# Side-chain replacements in a minibinder against an Hpt domain-containing protein

The surface covered by the binder was a largely helical patch of an Hpt domain-containing protein, where leucine, valine, methionine and phenylalanine side chains lay alongside basic residues and a short loop. The binder was a 68-residue helical miniprotein. All complexes were modelled, and the binding outcomes were predictions drawn from those models rather than measurements.

Target sequence: MEMKTALALGKAGVDTEAALRRLGGNTMLYEKVLIKFLDDQSFSEIGPALEQDDFETALKAAHTLKGVSANLGMNRLADACARIVSQIRAEKTEEAKTAYPELADAYNAVCAVLADEKADE

Starting binder sequence: STKAERKAVIEERYEKLKAKIKELKETGSASKDKIDMLESLLRGYELILEDFDPDGHEGFLDLVDSAV

Modelled complex:
């Protein structure tokens, strides 16, 4: 992984060293998985589900994204997902809607870096 | 599905991956880079199975599997 990319991911809230350890230190694999993350559908389900008061769908999608993002070292995004999961489980559904913009911001920050890297392929 | 049932599915995937790596090494049918990636994925399975969280780990493993 190039130093420029690692710095950009760090600014987006990604702990690349922790994620690399989970993947046996294989930088090539980690980079491939990060690009595949752009194809993950969990994020795209959260916003619409919250708008439709479909909290079962929102919970499942946010919980999946929390796990995926946490294991990839995307700590800002994972924390935002965890907050929404906790709020829905506590039946604080209006607070979950209010918390969604931060989740979207964290997701977009990571994906902006990854989209630049995919374009350089 | 229970946590135990979902963990058992991941354990089966782990064993299949381990067998696939052994086959590829014995036949010489994959590059060193491919073998290294598959072994790293195998290590990832081992770590996840030590403290299994099905909702997060299944999605992550599906994503890693798709990248290899």
């Amino acid at each position: 992984m190039e130093m420029k990319t690692a710095l950009a991911l760090g600014k987006a809230g990604v702990d690349t060293e922790a994620a690399l350890r989970r993947l046996g230190g294989n930088t090539m694999l980690y980079e491939k998985v990060l690009i595949k993350f752009l194809d993950d559908q969990s994020f795209s389900e959260i916003g619409p589900a919250l708008e439709q008061d479909d909290f079962e769908t929102a919970l499942k999608a946010a919980h999946t994204l929390k796990g995926v993002s946490a294991n990839l070292g995307m700590n800002r995004l994972a924390d935002a997902c965890a907050r929404i999961v906790s709020q829905i489980r506590a039946e604080k559904t209006e607070e979950a809607k209010t918390a969604y913009p931060e989740l979207a911001d964290a997701y977009n920050a990571v994906c902006a870096v990854l989209a630049d890297e995919k374009a350089d392929e | 599905s229970t946590k135990a049932e979902r963990k058992a599915v991941i354990e089966e995937r782990y064993e299949k991956l381990k067998a696939k790596i052994k086959e590829l090494k014995e036949t010489g049918s994959a590059s060193k880079d491919k073998i290294d990636m598959l072994e790293s994925l195998l290590r990832g399975y081992e770590l996840i199975l030590e403290d299994f969280d099905p909702d997060g780990h299944e999605g992550f493993l599906d994503l890693v599997d798709s990248a290899v």

The binder met the target through its second and third helices. Each variant was made from, and compared with, the best design up to that point, called the parent.

## Aspartate 33 to alanine

Binder Asp33, in helix 2, only grazed target Met28. With alanine in its place, the predicted hold on the target was looser. Ala33 made no consistent contact, although so marginal a loss did not readily explain the result. Aspartate was kept.

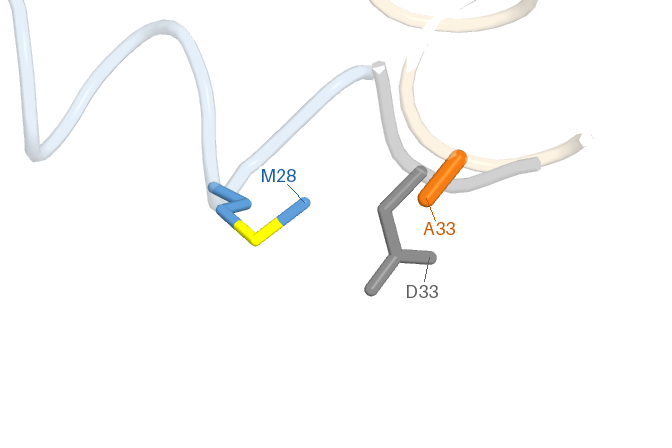
Aspartate 33 to alanine beside target Met28, with the old side chain in gray, the new one in orange and the target residue in blue. Dashes in these pictures mark polar contacts in a single prediction; the discussion ignores those that don't recur across predictions.

## Alanine 67 to proline

Binder Ala67, near the end of helix 3, rested against target Lys32 and Val33. On its replacement by proline, much of the predicted affinity was lost. The variant could not be placed reliably on the target, possibly because proline, which lacks a backbone amide hydrogen, distorted the helix end.

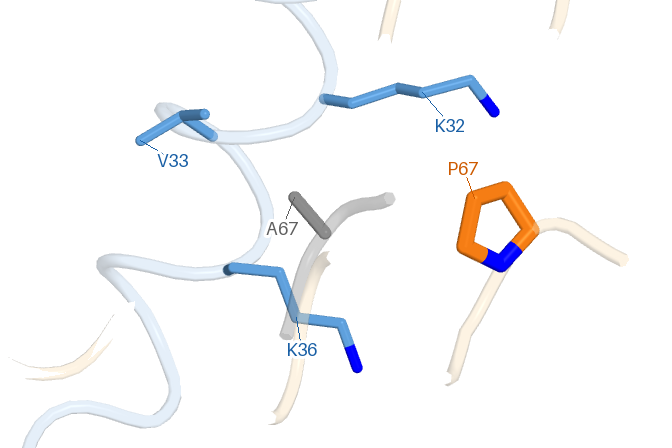
Alanine 67 to proline, overlaid on the parent's pose, with target Lys32, Val33 and Lys36.

## Glycine 56 to glutamine

Binder Gly56, in helix 3, made glancing contact with target Gly67, Val68 and Asn71. In the calculations, glutamine here appeared to boost binding greatly, and the variant became the parent. Gln56 touched the same residues just as lightly, while binder Leu47 left target Arg22 and binder Asp55 lost its hydrogen bond to target His63. The contacts did not explain the gain; replacing a flexible glycine may have steadied the helix.

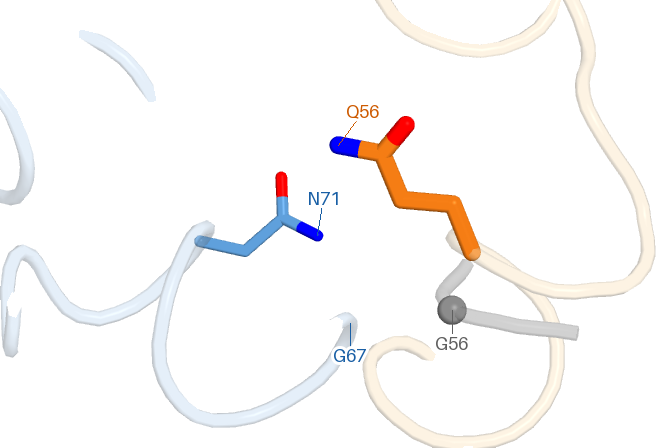
Glycine 56 to glutamine, with target Gly67 and Asn71.

## Serine 40 to leucine

Binder Ser40, in helix 2, lay against target loop residue Asn26 and hydrogen-bonded to it. Leucine at this position was predicted to be highly detrimental to binding. No dependable complex emerged, suggesting that a bulky side chain did not fit so close to the loop.

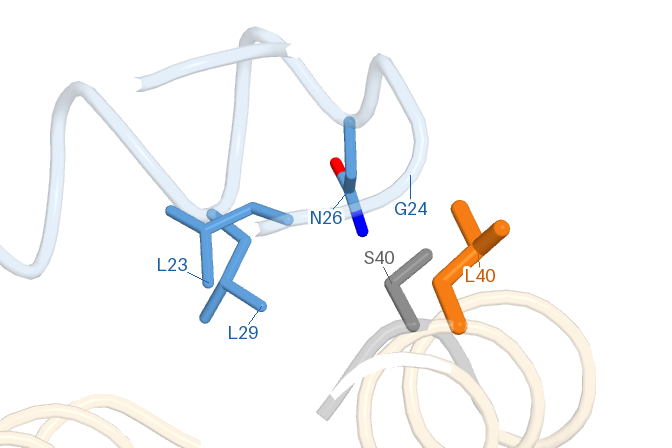
Serine 40 to leucine, with target Leu23, Gly24, Asn26 and Leu29.

## Alanine 67 to arginine

Binder Ala67, which in this parent met target Lys32, Val33 and Lys36, was replaced by arginine. The modelled hold became far looser, and the binder's position was uncertain. A long, positively charged side chain probably suited neither the available space nor the two lysines.

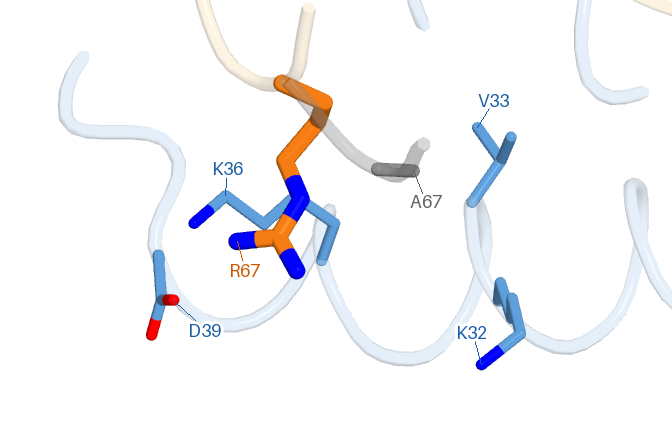
Alanine 67 to arginine, overlaid on the parent's pose, with target Lys32, Val33, Lys36 and Asp39.

## Phenylalanine 60 to alanine

Binder Phe60, in helix 3, nestled against target Leu23, Asn71 and Leu72. As a result of its replacement by alanine, computed affinity fell sharply. No well-defined bound arrangement remained, presumably because a methyl group could not cover the hydrophobic surface that the ring had buried.

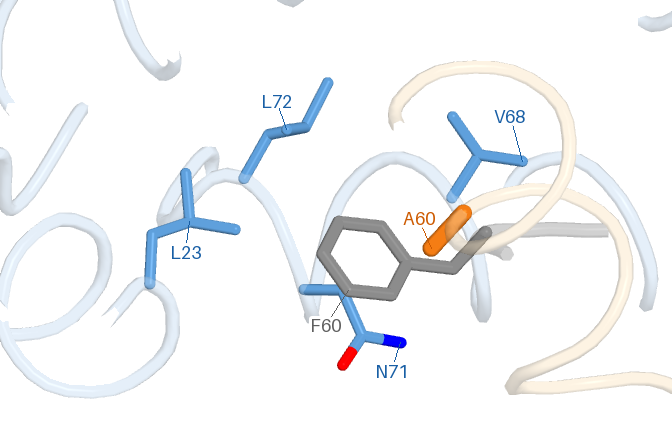
Phenylalanine 60 to alanine, with target Leu23, Val68, Asn71 and Leu72.

## Alanine 67 to leucine

Leucine replaced binder Ala67 opposite target Lys32, Val33 and Lys36. According to the models, this appeared to compromise binding severely. Leu67 met the same residues, but binder Asp33 and Met37 parted from target Met28, and binder Leu63 from target Phe37. The larger side chain may have wedged the surfaces apart.

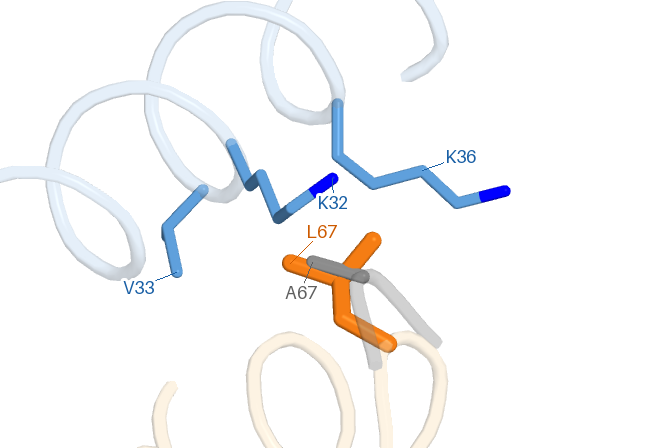
Alanine 67 to leucine, with target Lys32, Val33 and Lys36.

## Serine 40 to histidine

Binder Ser40, the hydrogen-bonding partner of target Asn26, was changed to histidine. This replacement was predicted to be very harmful to binding and gave no trustworthy placement. Histidine can form hydrogen bonds yet fared like leucine, which pointed to size as the likely problem.

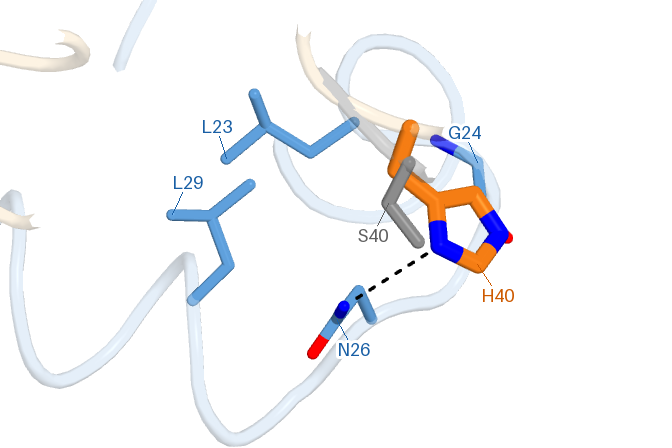
Serine 40 to histidine, with target Leu23, Gly24, Asn26 and Leu29.

## Leucine 63 to alanine

Binder Leu63, in helix 3, pressed against target Val33, Lys36 and Phe37. Shortening it to alanine left the predicted hold much looser. The models did not settle on a binding mode, consistent with a gap opening in the hydrophobic centre of the interface.

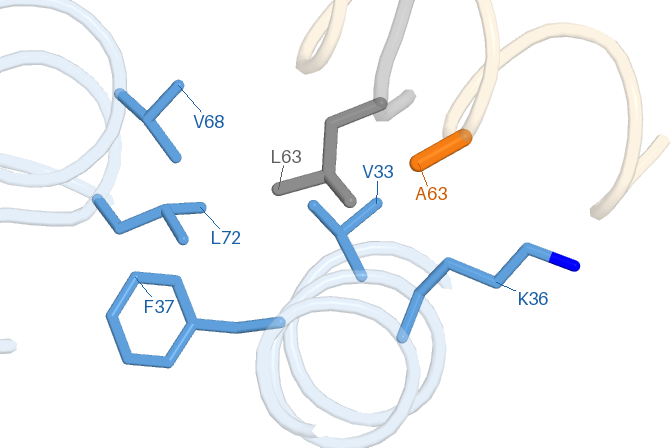
Leucine 63 to alanine, with target Val33, Lys36, Phe37, Val68 and Leu72.

## Phenylalanine 60 to isoleucine

Isoleucine replaced binder Phe60, whose ring had contacted target Leu23, Asn71 and Leu72. A large loss of predicted affinity followed, and the bound orientation was unresolved. Taken with the alanine variant, this suggested that hydrophobicity alone was insufficient and that the ring's reach or flat shape mattered.

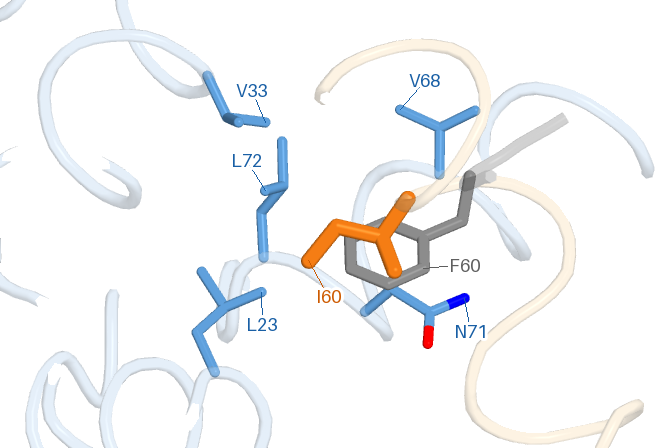
Phenylalanine 60 to isoleucine, with target Leu23, Val33, Val68, Asn71 and Leu72.

## Methionine 37 to isoleucine

Binder Met37, in helix 2, lay across target Met28, Leu29 and Lys32. In the calculations, isoleucine appeared to improve binding, and it was carried forward. Ile37 kept the same partners. Binder Arg43 and Leu47 gained contact with target Gly24 and Arg22, respectively, while binder Val64 left target Leu29. The more rigid, branched side chain may have seated helix 2 better.

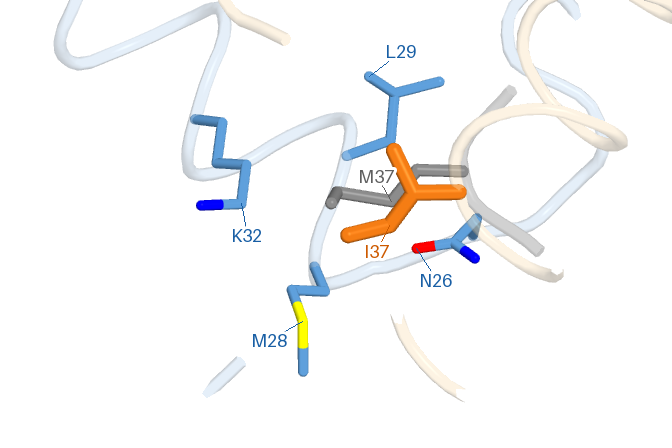
Methionine 37 to isoleucine, with target Asn26, Met28, Leu29 and Lys32.

## Glutamate 12 to lysine and phenylalanine 52 to tyrosine

Binder Glu12, in helix 1, became lysine, and binder Phe52, in a loop, became tyrosine. Neither had made lasting contact with the target. Together, the replacements were predicted to be roughly neutral for binding, and the parent was retained. The new side chains also stayed clear of the target, which probably accounted for the lack of effect.

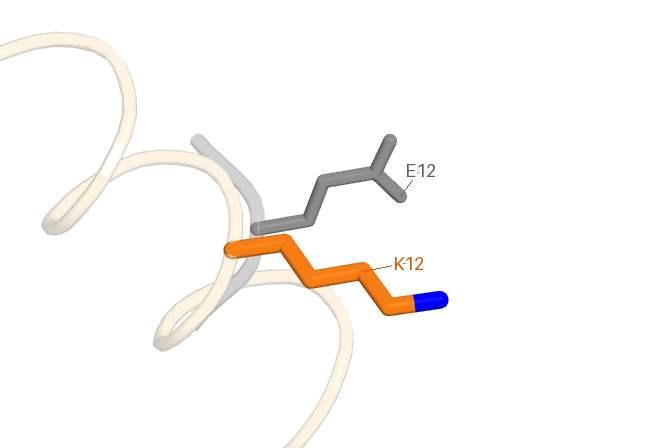
Glutamate 12 to lysine, with no target residue near enough to be drawn.

## Phenylalanine 52 to tyrosine and glycine 59 to alanine

Binder Phe52, outside the interface, again became tyrosine, while binder Gly59, which brushed target Val68 from helix 3, became alanine. The predicted hold was tighter, and both replacements passed into the parent.

Tyr52 remained out of contact, and Ala59 lightly touched target Thr64 and Val68. Binder Ser40 gained contact with target Gly24, but its hydrogen bond to target Asn26 was lost, as was a backbone hydrogen bond between binder Asp36 and that asparagine. Alanine may have stabilized helix 3, although neither replacement was tested alone.

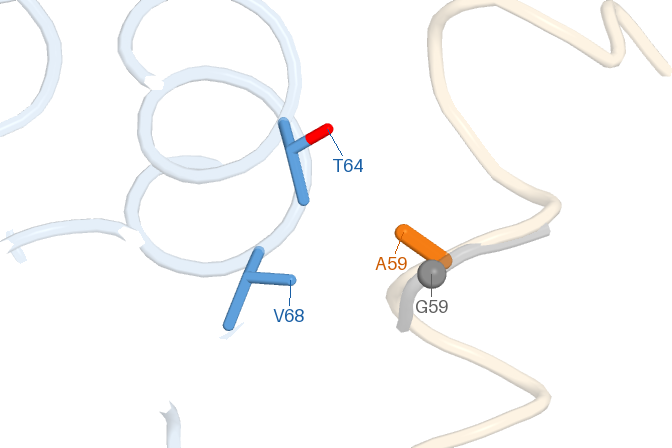
Glycine 59 to alanine, with target Thr64 and Val68.

## Glycine 44 to glutamine

Binder Gly44, in helix 2, skimmed target Arg22 and Leu23. With glutamine there, computed affinity dropped steeply. Gln44 contacted target Leu23 and hydrogen-bonded to the backbone of target Arg22, and binder Asp36 and Val64 regained their links to target Asn26 and Leu29. However, binder Ser40 and Arg43 left target Gly24, and binder Phe60 left target Leu23. The added bulk seemed to displace packing worth more than the new contacts.

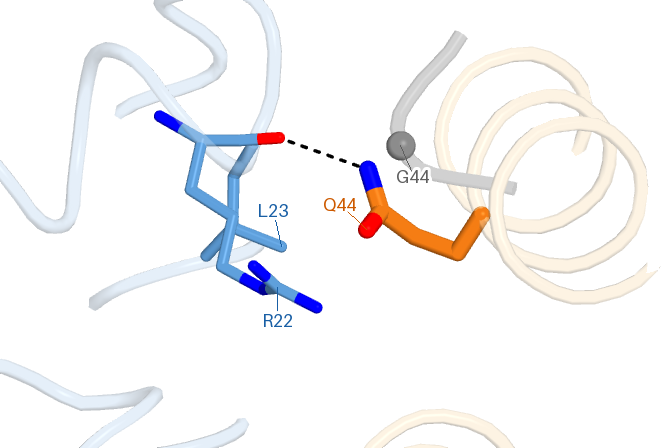
Glycine 44 to glutamine, with target Arg22 and Leu23.

## Aspartate 55 to glutamate

Binder Asp55, in helix 3, leaned on target His63. According to the models, lengthening it to glutamate appeared about neutral for binding, so aspartate stayed. Glu55 kept the contact and added a hydrogen bond to the histidine, a gain perhaps offset by competition from water and the cost of ordering a longer side chain.

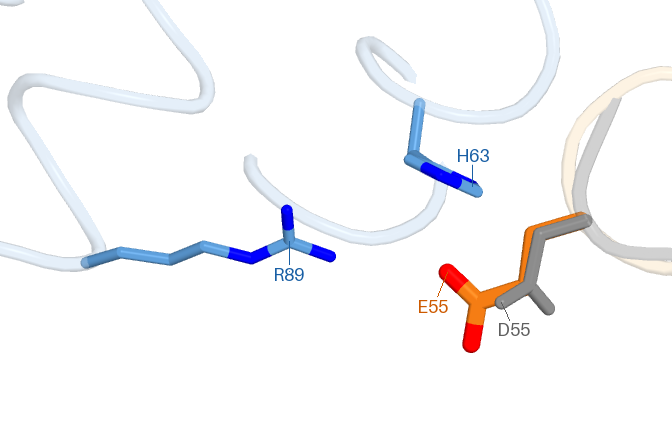
Aspartate 55 to glutamate, with target His63 and Arg89.

## Leucine 63 to aspartate

Aspartate replaced binder Leu63, which had sat against target Val33, Lys36 and Phe37. The change was predicted to be strongly detrimental to binding, and no reliable complex was obtained. Like alanine, aspartate removed hydrophobic bulk, and it probably also forced a charge into largely nonpolar surroundings.

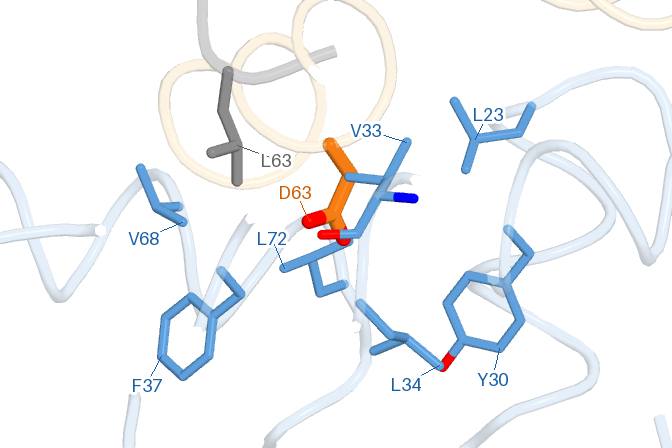
Leucine 63 to aspartate, overlaid on the parent's pose, with target residues including Val33, Leu34, Phe37 and Leu72.

## Isoleucine 37 to glutamate

Binder Ile37, in contact with target Met28, Leu29 and Lys32, was changed to glutamate. The modelled hold was looser. Glu37 still met target Leu29 and Lys32, forming a salt bridge with the latter, but both it and binder Asp33 lost target Met28. Binder Ser40 exchanged contact with target Gly24 for a hydrogen bond to target Asn26. The polar gains apparently did not repay the lost packing.

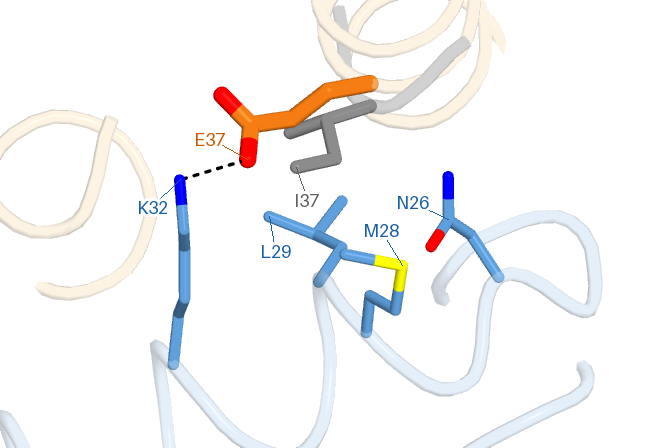
Isoleucine 37 to glutamate, with target Asn26, Met28, Leu29 and Lys32.

## Alanine 67 to isoleucine

Binder Ala67, still facing target Lys32, Val33 and Lys36, was replaced by isoleucine. Predicted affinity declined as a result, and alanine was kept. Ile67 held those contacts and reached target Leu29, while binder Ser40 recovered its hydrogen bond to target Asn26. The contacts did not explain the decline, but crowding would fit the other replacements at this position.

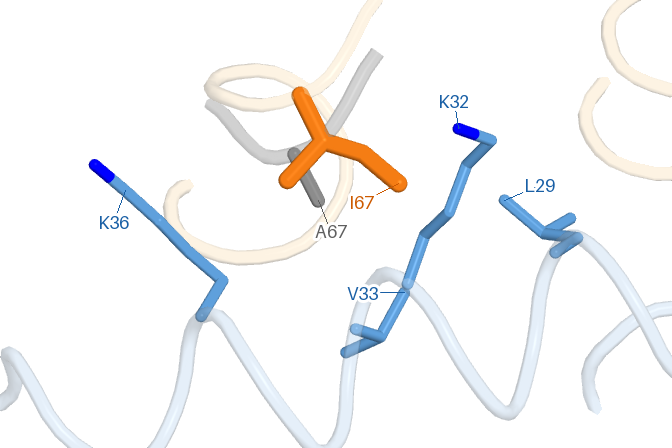
Alanine 67 to isoleucine, with target Leu29, Lys32, Val33 and Lys36.

## The accumulated replacements

The best design combined methionine 37 to isoleucine, phenylalanine 52 to tyrosine, glycine 56 to glutamine and glycine 59 to alanine. It was predicted to bind far better than the starting design. Its interface was modelled with confidence and included a backbone hydrogen bond between binder Gln56 and target Asn71.

Final binder sequence: STKAERKAVIEERYEKLKAKIKELKETGSASKDKIDILESLLRGYELILEDYDPDQHEAFLDLVDSAV

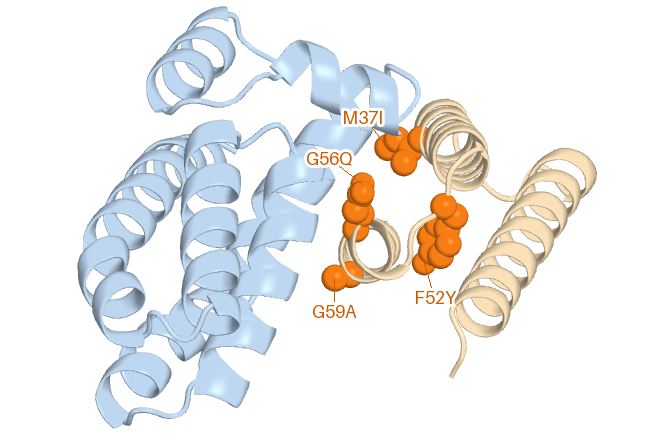
The whole final complex, with the target in pale blue, the binder in pale orange and the side chains that differ from the start as orange spheres.

## What the predictions favored

The predictions favored hydrophobic anchors on binder helix 3: an aromatic ring at position 60 against target Leu23, Asn71 and Leu72, and leucine at 63 against target Val33, Lys36 and Phe37. On helix 2, position 37 did best with a branched hydrophobic residue facing target Met28, Leu29 and Lys32, and aspartate was preferred to alanine at 33.

Small binder residues were favored where the surfaces seemed to approach closely, namely serine at 40, glycine at 44 and alanine at 67. By contrast, glutamine was much preferred to glycine at 56, and alanine at 59 was favored together with tyrosine at 52, possibly through a steadier helix 3.

The changes to avoid were shrinking the anchors, placing an acidic residue at binder position 37 or 63, enlarging 40, 44 or 67, and introducing proline at 67. An added hydrogen bond or salt bridge did not by itself signal better predicted binding, particularly where existing packing was lost.